A tryptophan among acidic residues near the end of the chain marks this binding site. It belongs to the target, a DUF3006 domain-containing protein from Bacillota.

Target sequence: MKAVIDRWEGEYAVLDIQGKIANIKKDQIPPDAREGDVLVKKHGQWMVDRKSSEKIKQETDHLADELWED

Starting 91-residue minibinder: ENIYKKKAKLDLRNFFSFVDAILNDDDDDDDDDDDDDEAEMMEKIAKRAKKFVERFVKILDEAFKKGSFISPASFKKLRKKFRELVDKLLQ

Structure prediction before any mutation:
Amino acid sequence: MKAVIDRWEGEYAVLDIQGKIANIKKDQIPPDAREGDVLVKKHGQWMVDRKSSEKIKQETDHLADELWED
Amino acid sequence: ENIYKKKAKLDLRNFFSFVDAILNDDDDDDDDDDDDDEAEMMEKIAKRAKKFVERFVKILDEAFKKGSFISPASFKKLRKKFRELVDKLLQ
Repeated sequence: MKAVIDRWEGEYAVLDIQGKIANIKKDQIPPDAREGDVLVKKHGQWMVDRKSSEKIKQETDHLADELWED
Repeated sequence: ENIYKKKAKLDLRNFFSFVDAILNDDDDDDDDDDDDDEAEMMEKIAKRAKKFVERFVKILDEAFKKGSFISPASFKKLRKKFRELVDKLLQ
């Protein structure tokens, strides 16, 4: 099961679980996770899908850089 | 870095991550009713795409009001990539 961290709100991370919003306590979220990261649930624990998250970050940073011309 | 550029990056990232999570979901931790067919998956993506477009357009409009320069050519490239993603999902 994969989800996206939508944002941080106080003690909770707001997760988008394939269209469903869930508030998950920060202590259930890996400390290296950031907004916009892809998480995967394995063995009942949320883990960062580092490969997908890094690839998506690079792609979206590139698109934003092309959109904004210095 | 431009504040509106940062907002756009996050909005893009959330949408792309959502699409990735839907398309590459092979986890069986919670396999209760994942027989949901392509039609329901496509509806979820279409709803998120509409929300994404609305939020993204707002970010661009605020940037224009503040005098931030956004290339029309780059905006056209973004729309093309977005349309390609939707077309792949509809096939």

All structures and outcomes here come from computation, not experiment. Each variant is compared with the template, the best design so far. Target residues are labelled as such; all others are the binder's.

## Variant 1

Q: What follows from L to S at position 10, R to K at 13 and L to Y at 60?

A: Predicted affinity falls sharply. In the template, L10 meets target E35, R13 target G36 and K57, and L60 target W68. The variant cannot be placed reliably, leaving the cause open.

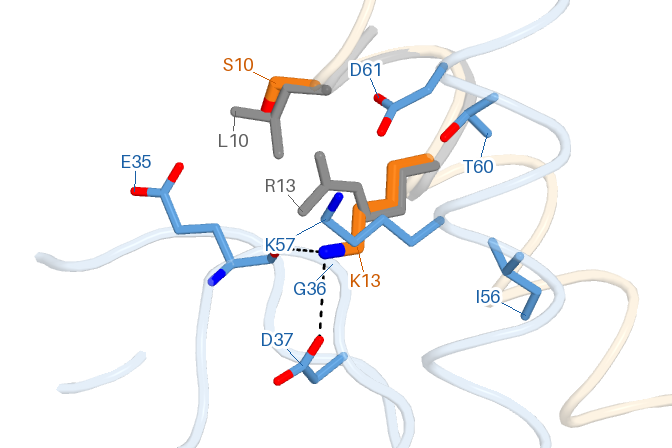
R to K at 13 and L to S at 10 (old gray, new orange), with target E35, G36 and K57 (blue). Here and below, any dashes link polar atoms that lie close in one sampled model; the text goes by what most predictions agree on, which may be fewer bonds.

## Variant 2

Q: How do K to L at position 9 and D to G at 20 fare?

A: They rank far lower, with no dependable pose. K9 normally touches target D61 and A64. Glycine cannot keep D20's salt bridge to target K2 and may loosen helix 1.

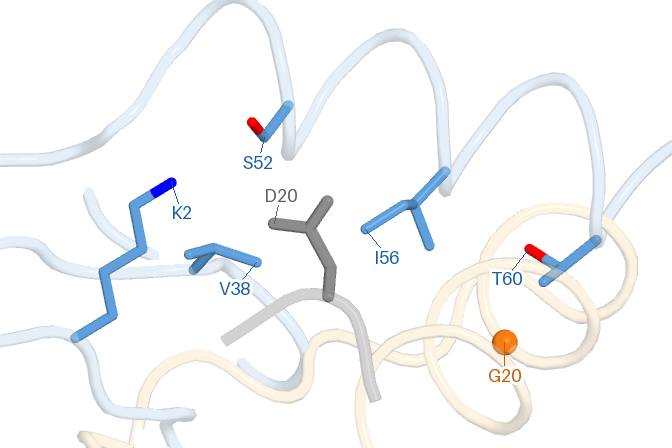
D to G at 20, overlaid on the template's pose, near target K2 and I56.

## Variant 3

Q: What about R to F at position 13, S to Q at 17 and S to K at 74?

A: They are predicted to destabilize the complex greatly. The serines hydrogen-bond to the backbone of target G36 and E66, respectively. Longer side chains might crowd either spot, but the new pose is uncertain.

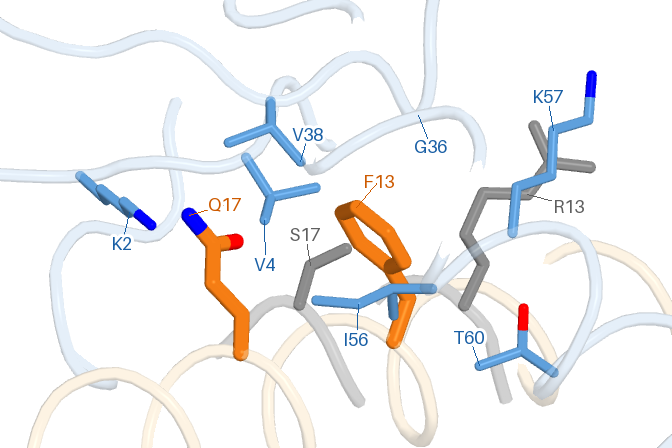
R to F at 13 and S to Q at 17, near target V4, G36 and K57.

## Variant 4

Q: What happens with L to F at position 12 and F to L at 69?

A: Predicted affinity falls steeply, and no clear pose emerges. L12 rests against target T60, where a ring may not fit; loop residue F69 only grazes the target.

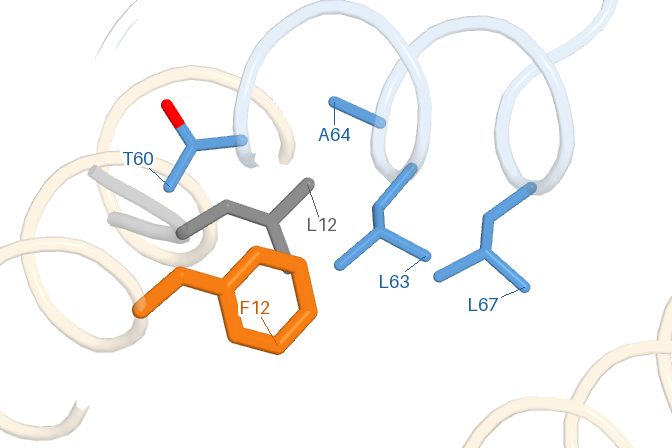
L to F at 12, near target T60 and L63.

## Variant 5

Q: Where do N to Q at position 24 and S to D at 71 rank?

A: Higher, making this the template. Q24 remains peripheral. D71 keeps the backbone hydrogen bond to target L67 but trades a hydrogen bond with target E69 for a like-charge approach. These contacts do not explain the gain.

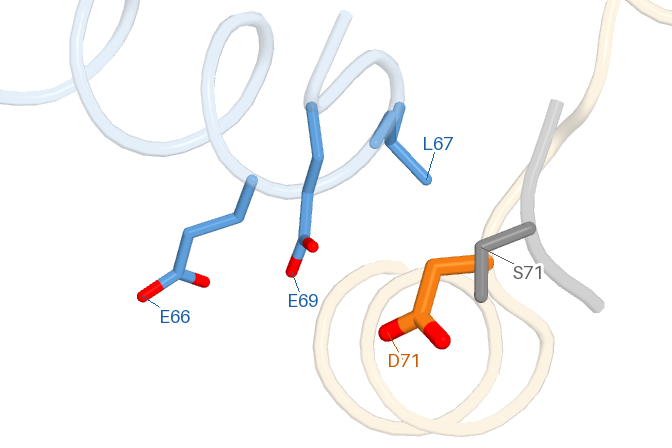
S to D at 71, near target L67 and E69.

## Variant 6

Q: What comes of Y to E at position 4 and K to P at 5?

A: The variant is predicted to bind far more weakly, in no definite pose. Y4 only brushes target W68, whereas K5 lies against it and pairs with target D65. Proline forfeits that charge and probably distorts helix 1.

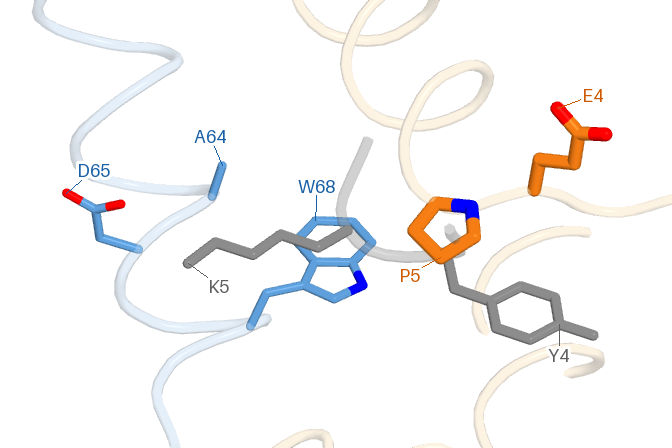
K to P at 5 and Y to E at 4, near target D65 and W68.

## Variant 7

Q: How about R to A at position 13 and K to F at 81?

A: The pair ranks far lower. Salt bridges from R13 to target D61 and from K81 to target E59 disappear. Alanine hardly reaches the surface and F81 makes no lasting contact, so either swap could be responsible.

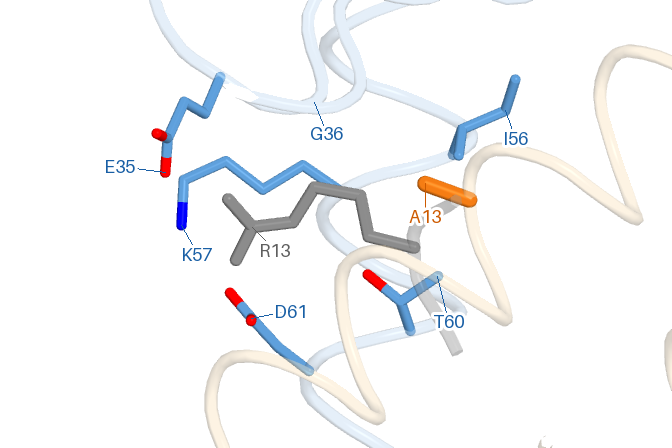
R to A at 13, near target G36, K57 and D61.

## Variant 8

Q: What do F to H at position 16 and F to S at 56 do?

A: Predicted affinity falls heavily, leaving the pose unresolved. F16 covers target I56, E59, T60 and L63, a surface histidine may suit poorly. F56 just skims target L67 but may support the binder's fold.

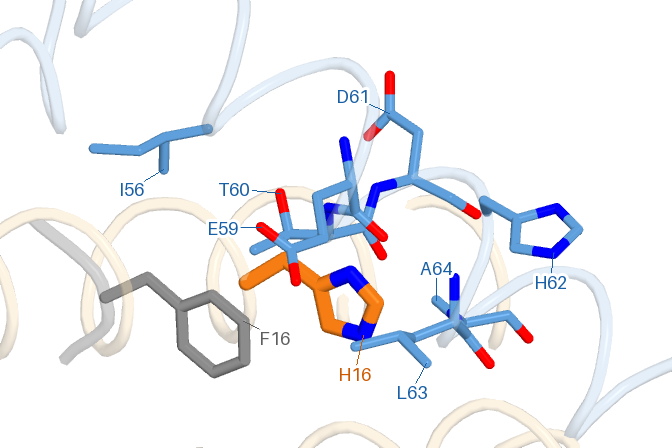
F to H at 16, overlaid on the template's pose, near target T60 and L63.

## Variant 9

Q: And L to I at position 12 with F to E at 16?

A: This ranks far lower, without a trustworthy pose. Both original residues contact target T60. Glutamate would replace a broad nonpolar ring with negative charge beside target E59, plausibly a poor match.

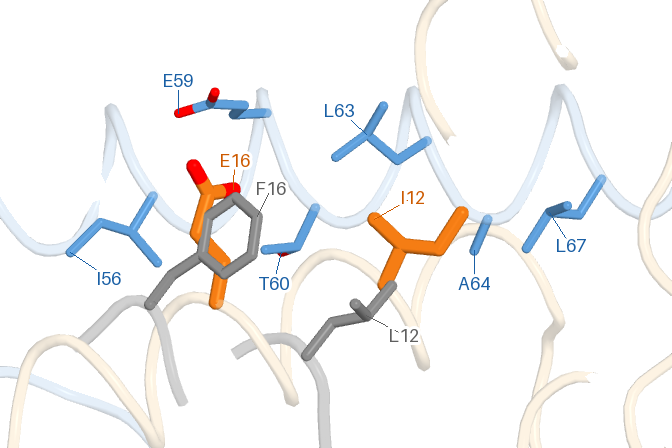
F to E at 16 and L to I at 12, overlaid on the template's pose, near target E59 and T60.

## Variant 10

Q: What results from K to R at position 5 and L to A at 60?

A: They are predicted to destabilize the complex severely. R5 adds a salt bridge to target D70, but A60 in helix 2 no longer reaches target W68, and D71 and F75 lose contacts with target L67. The lost packing probably outweighs the new bridge.

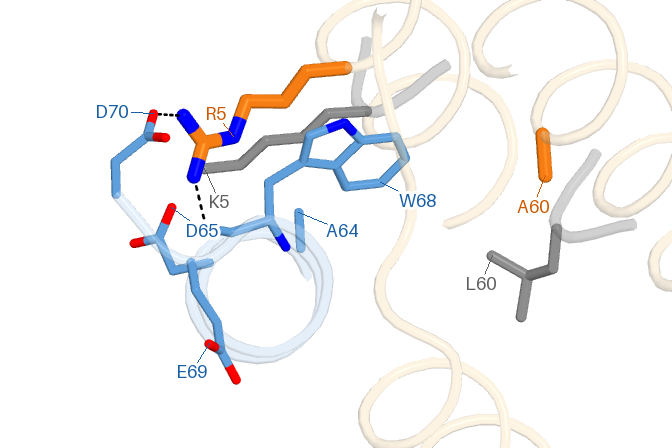
K to R at 5 and L to A at 60, near target D65, W68 and D70.

## Variant 11

Q: How do K to R at position 5, R to F at 13 and F to R at 52 compare?

A: They rank lower. R5 reaches target D70, F13 spreads over target G36, I56 and K57, and R52 pairs with target D6 and D16. Despite these contacts, placing a charge at 52 may disturb the binder's core; A21 also loses target K2.

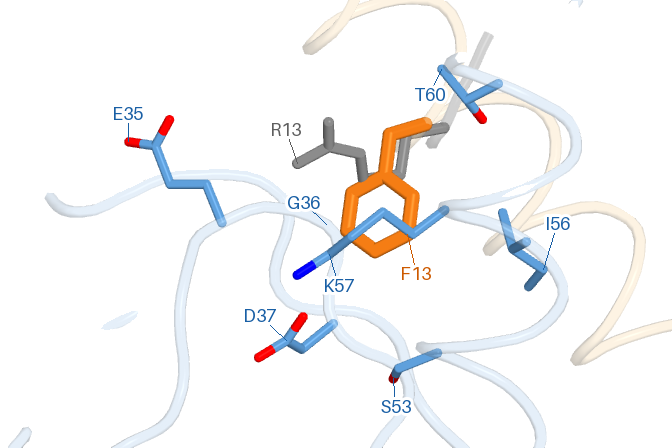
R to F at 13, near target G36, I56 and K57.

## Variant 12

Q: What follows from K to R at position 5, N to K at 14 and F to K at 69?

A: Predicted affinity rises, and all three swaps carry forward. R5 retains target D65 and W68. The gain may come from two formerly marginal positions: K14 bonds to target D6's backbone and pairs with target E35, while K69 forms a backbone hydrogen bond with target E69.

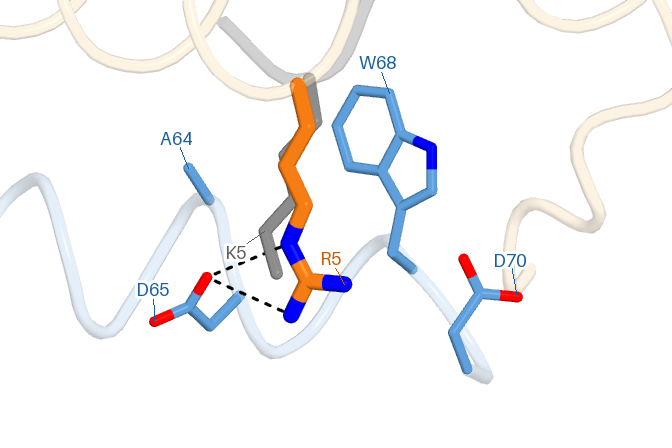
K to R at 5, near target D65 and W68.

## Variant 13

Q: What happens with R to F at position 13 and S to K at 74?

A: The variant is predicted to bind more tightly and becomes the template. F13 gives up the bridge to target D61 but covers target I56 and removes a positive charge beside target K57. K74 replaces a hydrogen bond to target E66 with a salt bridge. This casts suspicion on Q17 in variant 3, although the template has since changed.

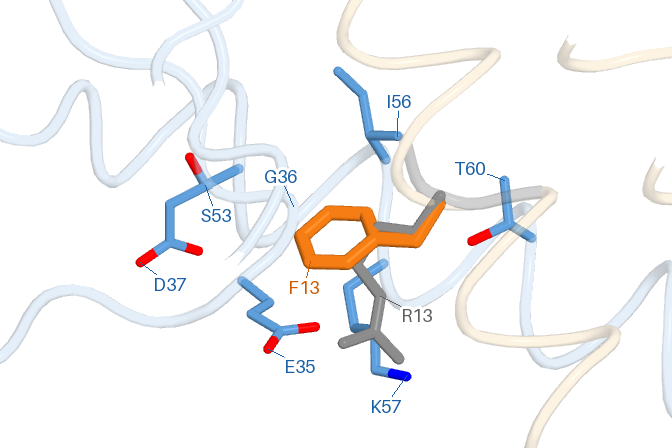
R to F at 13, near target E35, I56 and K57.

## Variant 14

Q: Where do K to E at position 44 and L to F at 78 rank?

A: Far lower. Position 44, previously marginal, now contacts target G19. F78 keeps leucine's partners, target L63 and L67, but F16 loses target E59 and L63, suggesting that the added ring crowds it.

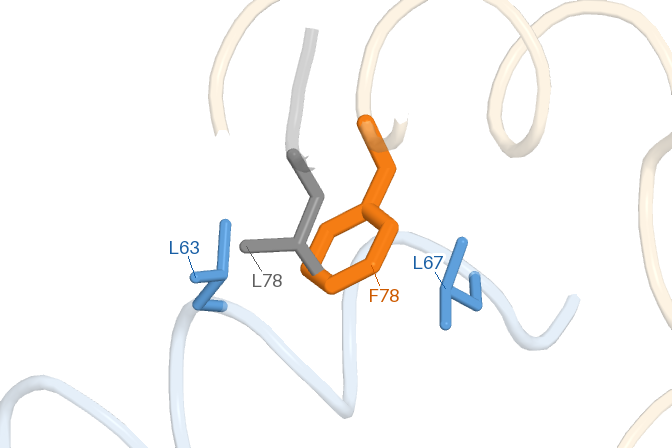
L to F at 78, near target L63 and L67.

## Variant 15

Q: What about E to S at position 1, K to L at 51 and L to I at 60?

A: They are predicted to stabilize the complex and join the template. Positions 1 and 51 stay off the interface, and I60 meets target L67 and W68 as leucine does. The contacts offer no clear reason.

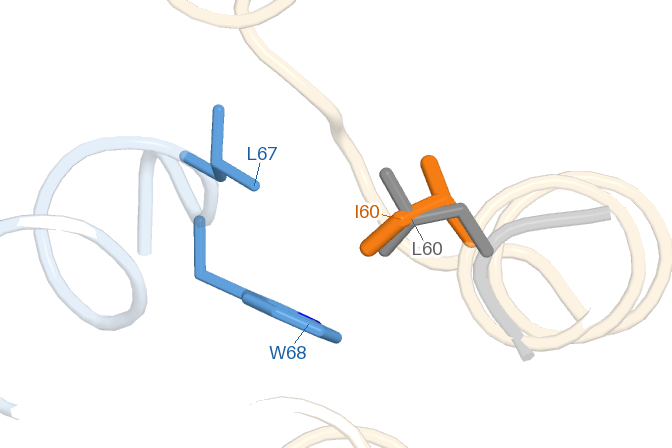
L to I at 60, near target L67 and W68.

## Variant 16

Q: How do L to T at position 12 and A to F at 21 fare?

A: Predicted affinity falls sharply. T12 still touches target T60, but threonine favors helices less. F21 lies against target K2 and Q18, without alanine's backbone hydrogen bond to the latter. Either change could matter.

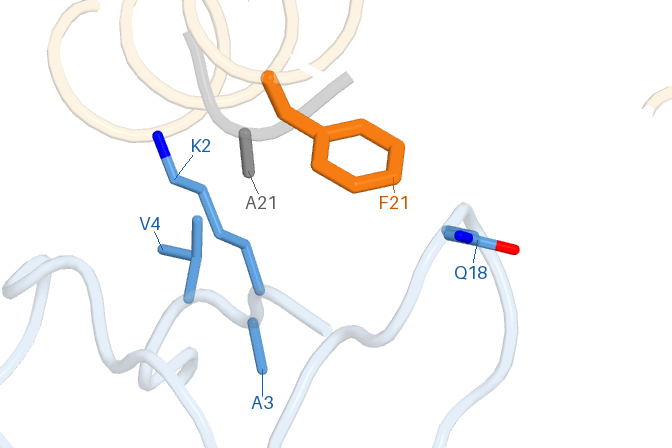
A to F at 21, near target K2 and Q18.

## Variant 17

Q: What comes of K to R at position 7, D to L at 30 and D to T at 37?

A: The ranking is essentially unchanged, and the template stays. None of these positions holds a steady target contact before or after.

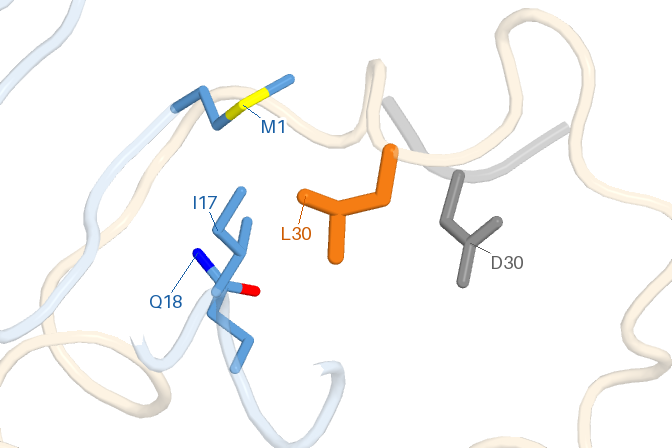
D to L at 30, with the template overlaid on the new pose, near target M1 and Q18.

## What the target wants

The best design, variant 15, also carries the swaps of variants 5, 12 and 13, and ranks far higher than the start.

Final sequence: SNIYRKKAKLDLFKFFSFVDAILQDDDDDDDDDDDDDEAEMMEKIAKRAKLFVERFVKIIDEAFKKGSKIDPAKFKKLRKKFRELVDKLLQ

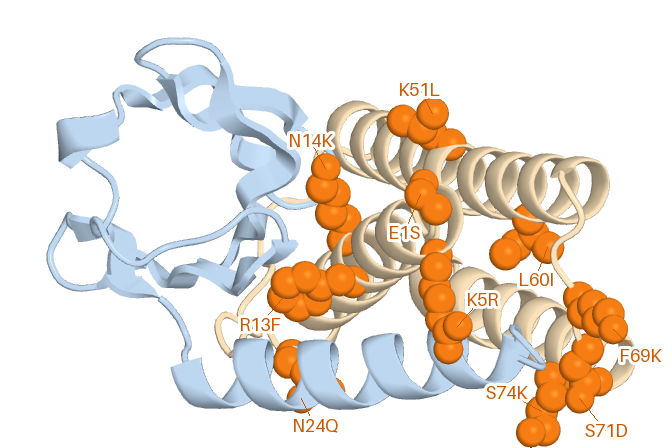
The final complex, with the target pale blue, the binder pale orange and changed side chains as orange spheres.

Because swaps come in groups, preferences at single positions are inferences. Along helix 1, the predictions favor nonpolar L12, F13 and F16 against target I56, T60 and L63, small residues at 17 and 21, and an acidic D20 facing target K2. Around target L67 and W68, they favor medium-sized aliphatic side chains at 60 and 78, plus backbone hydrogen bonds from loop positions 69 and 71. Positive side chains at 5, 14 and 74 complement target D65, E35 and E66, respectively.

The predictions disfavor variants with proline or glycine in helix 1, polar replacements for F16, alanine at 13 or 60, or rings at 12, 21, 60 or 78.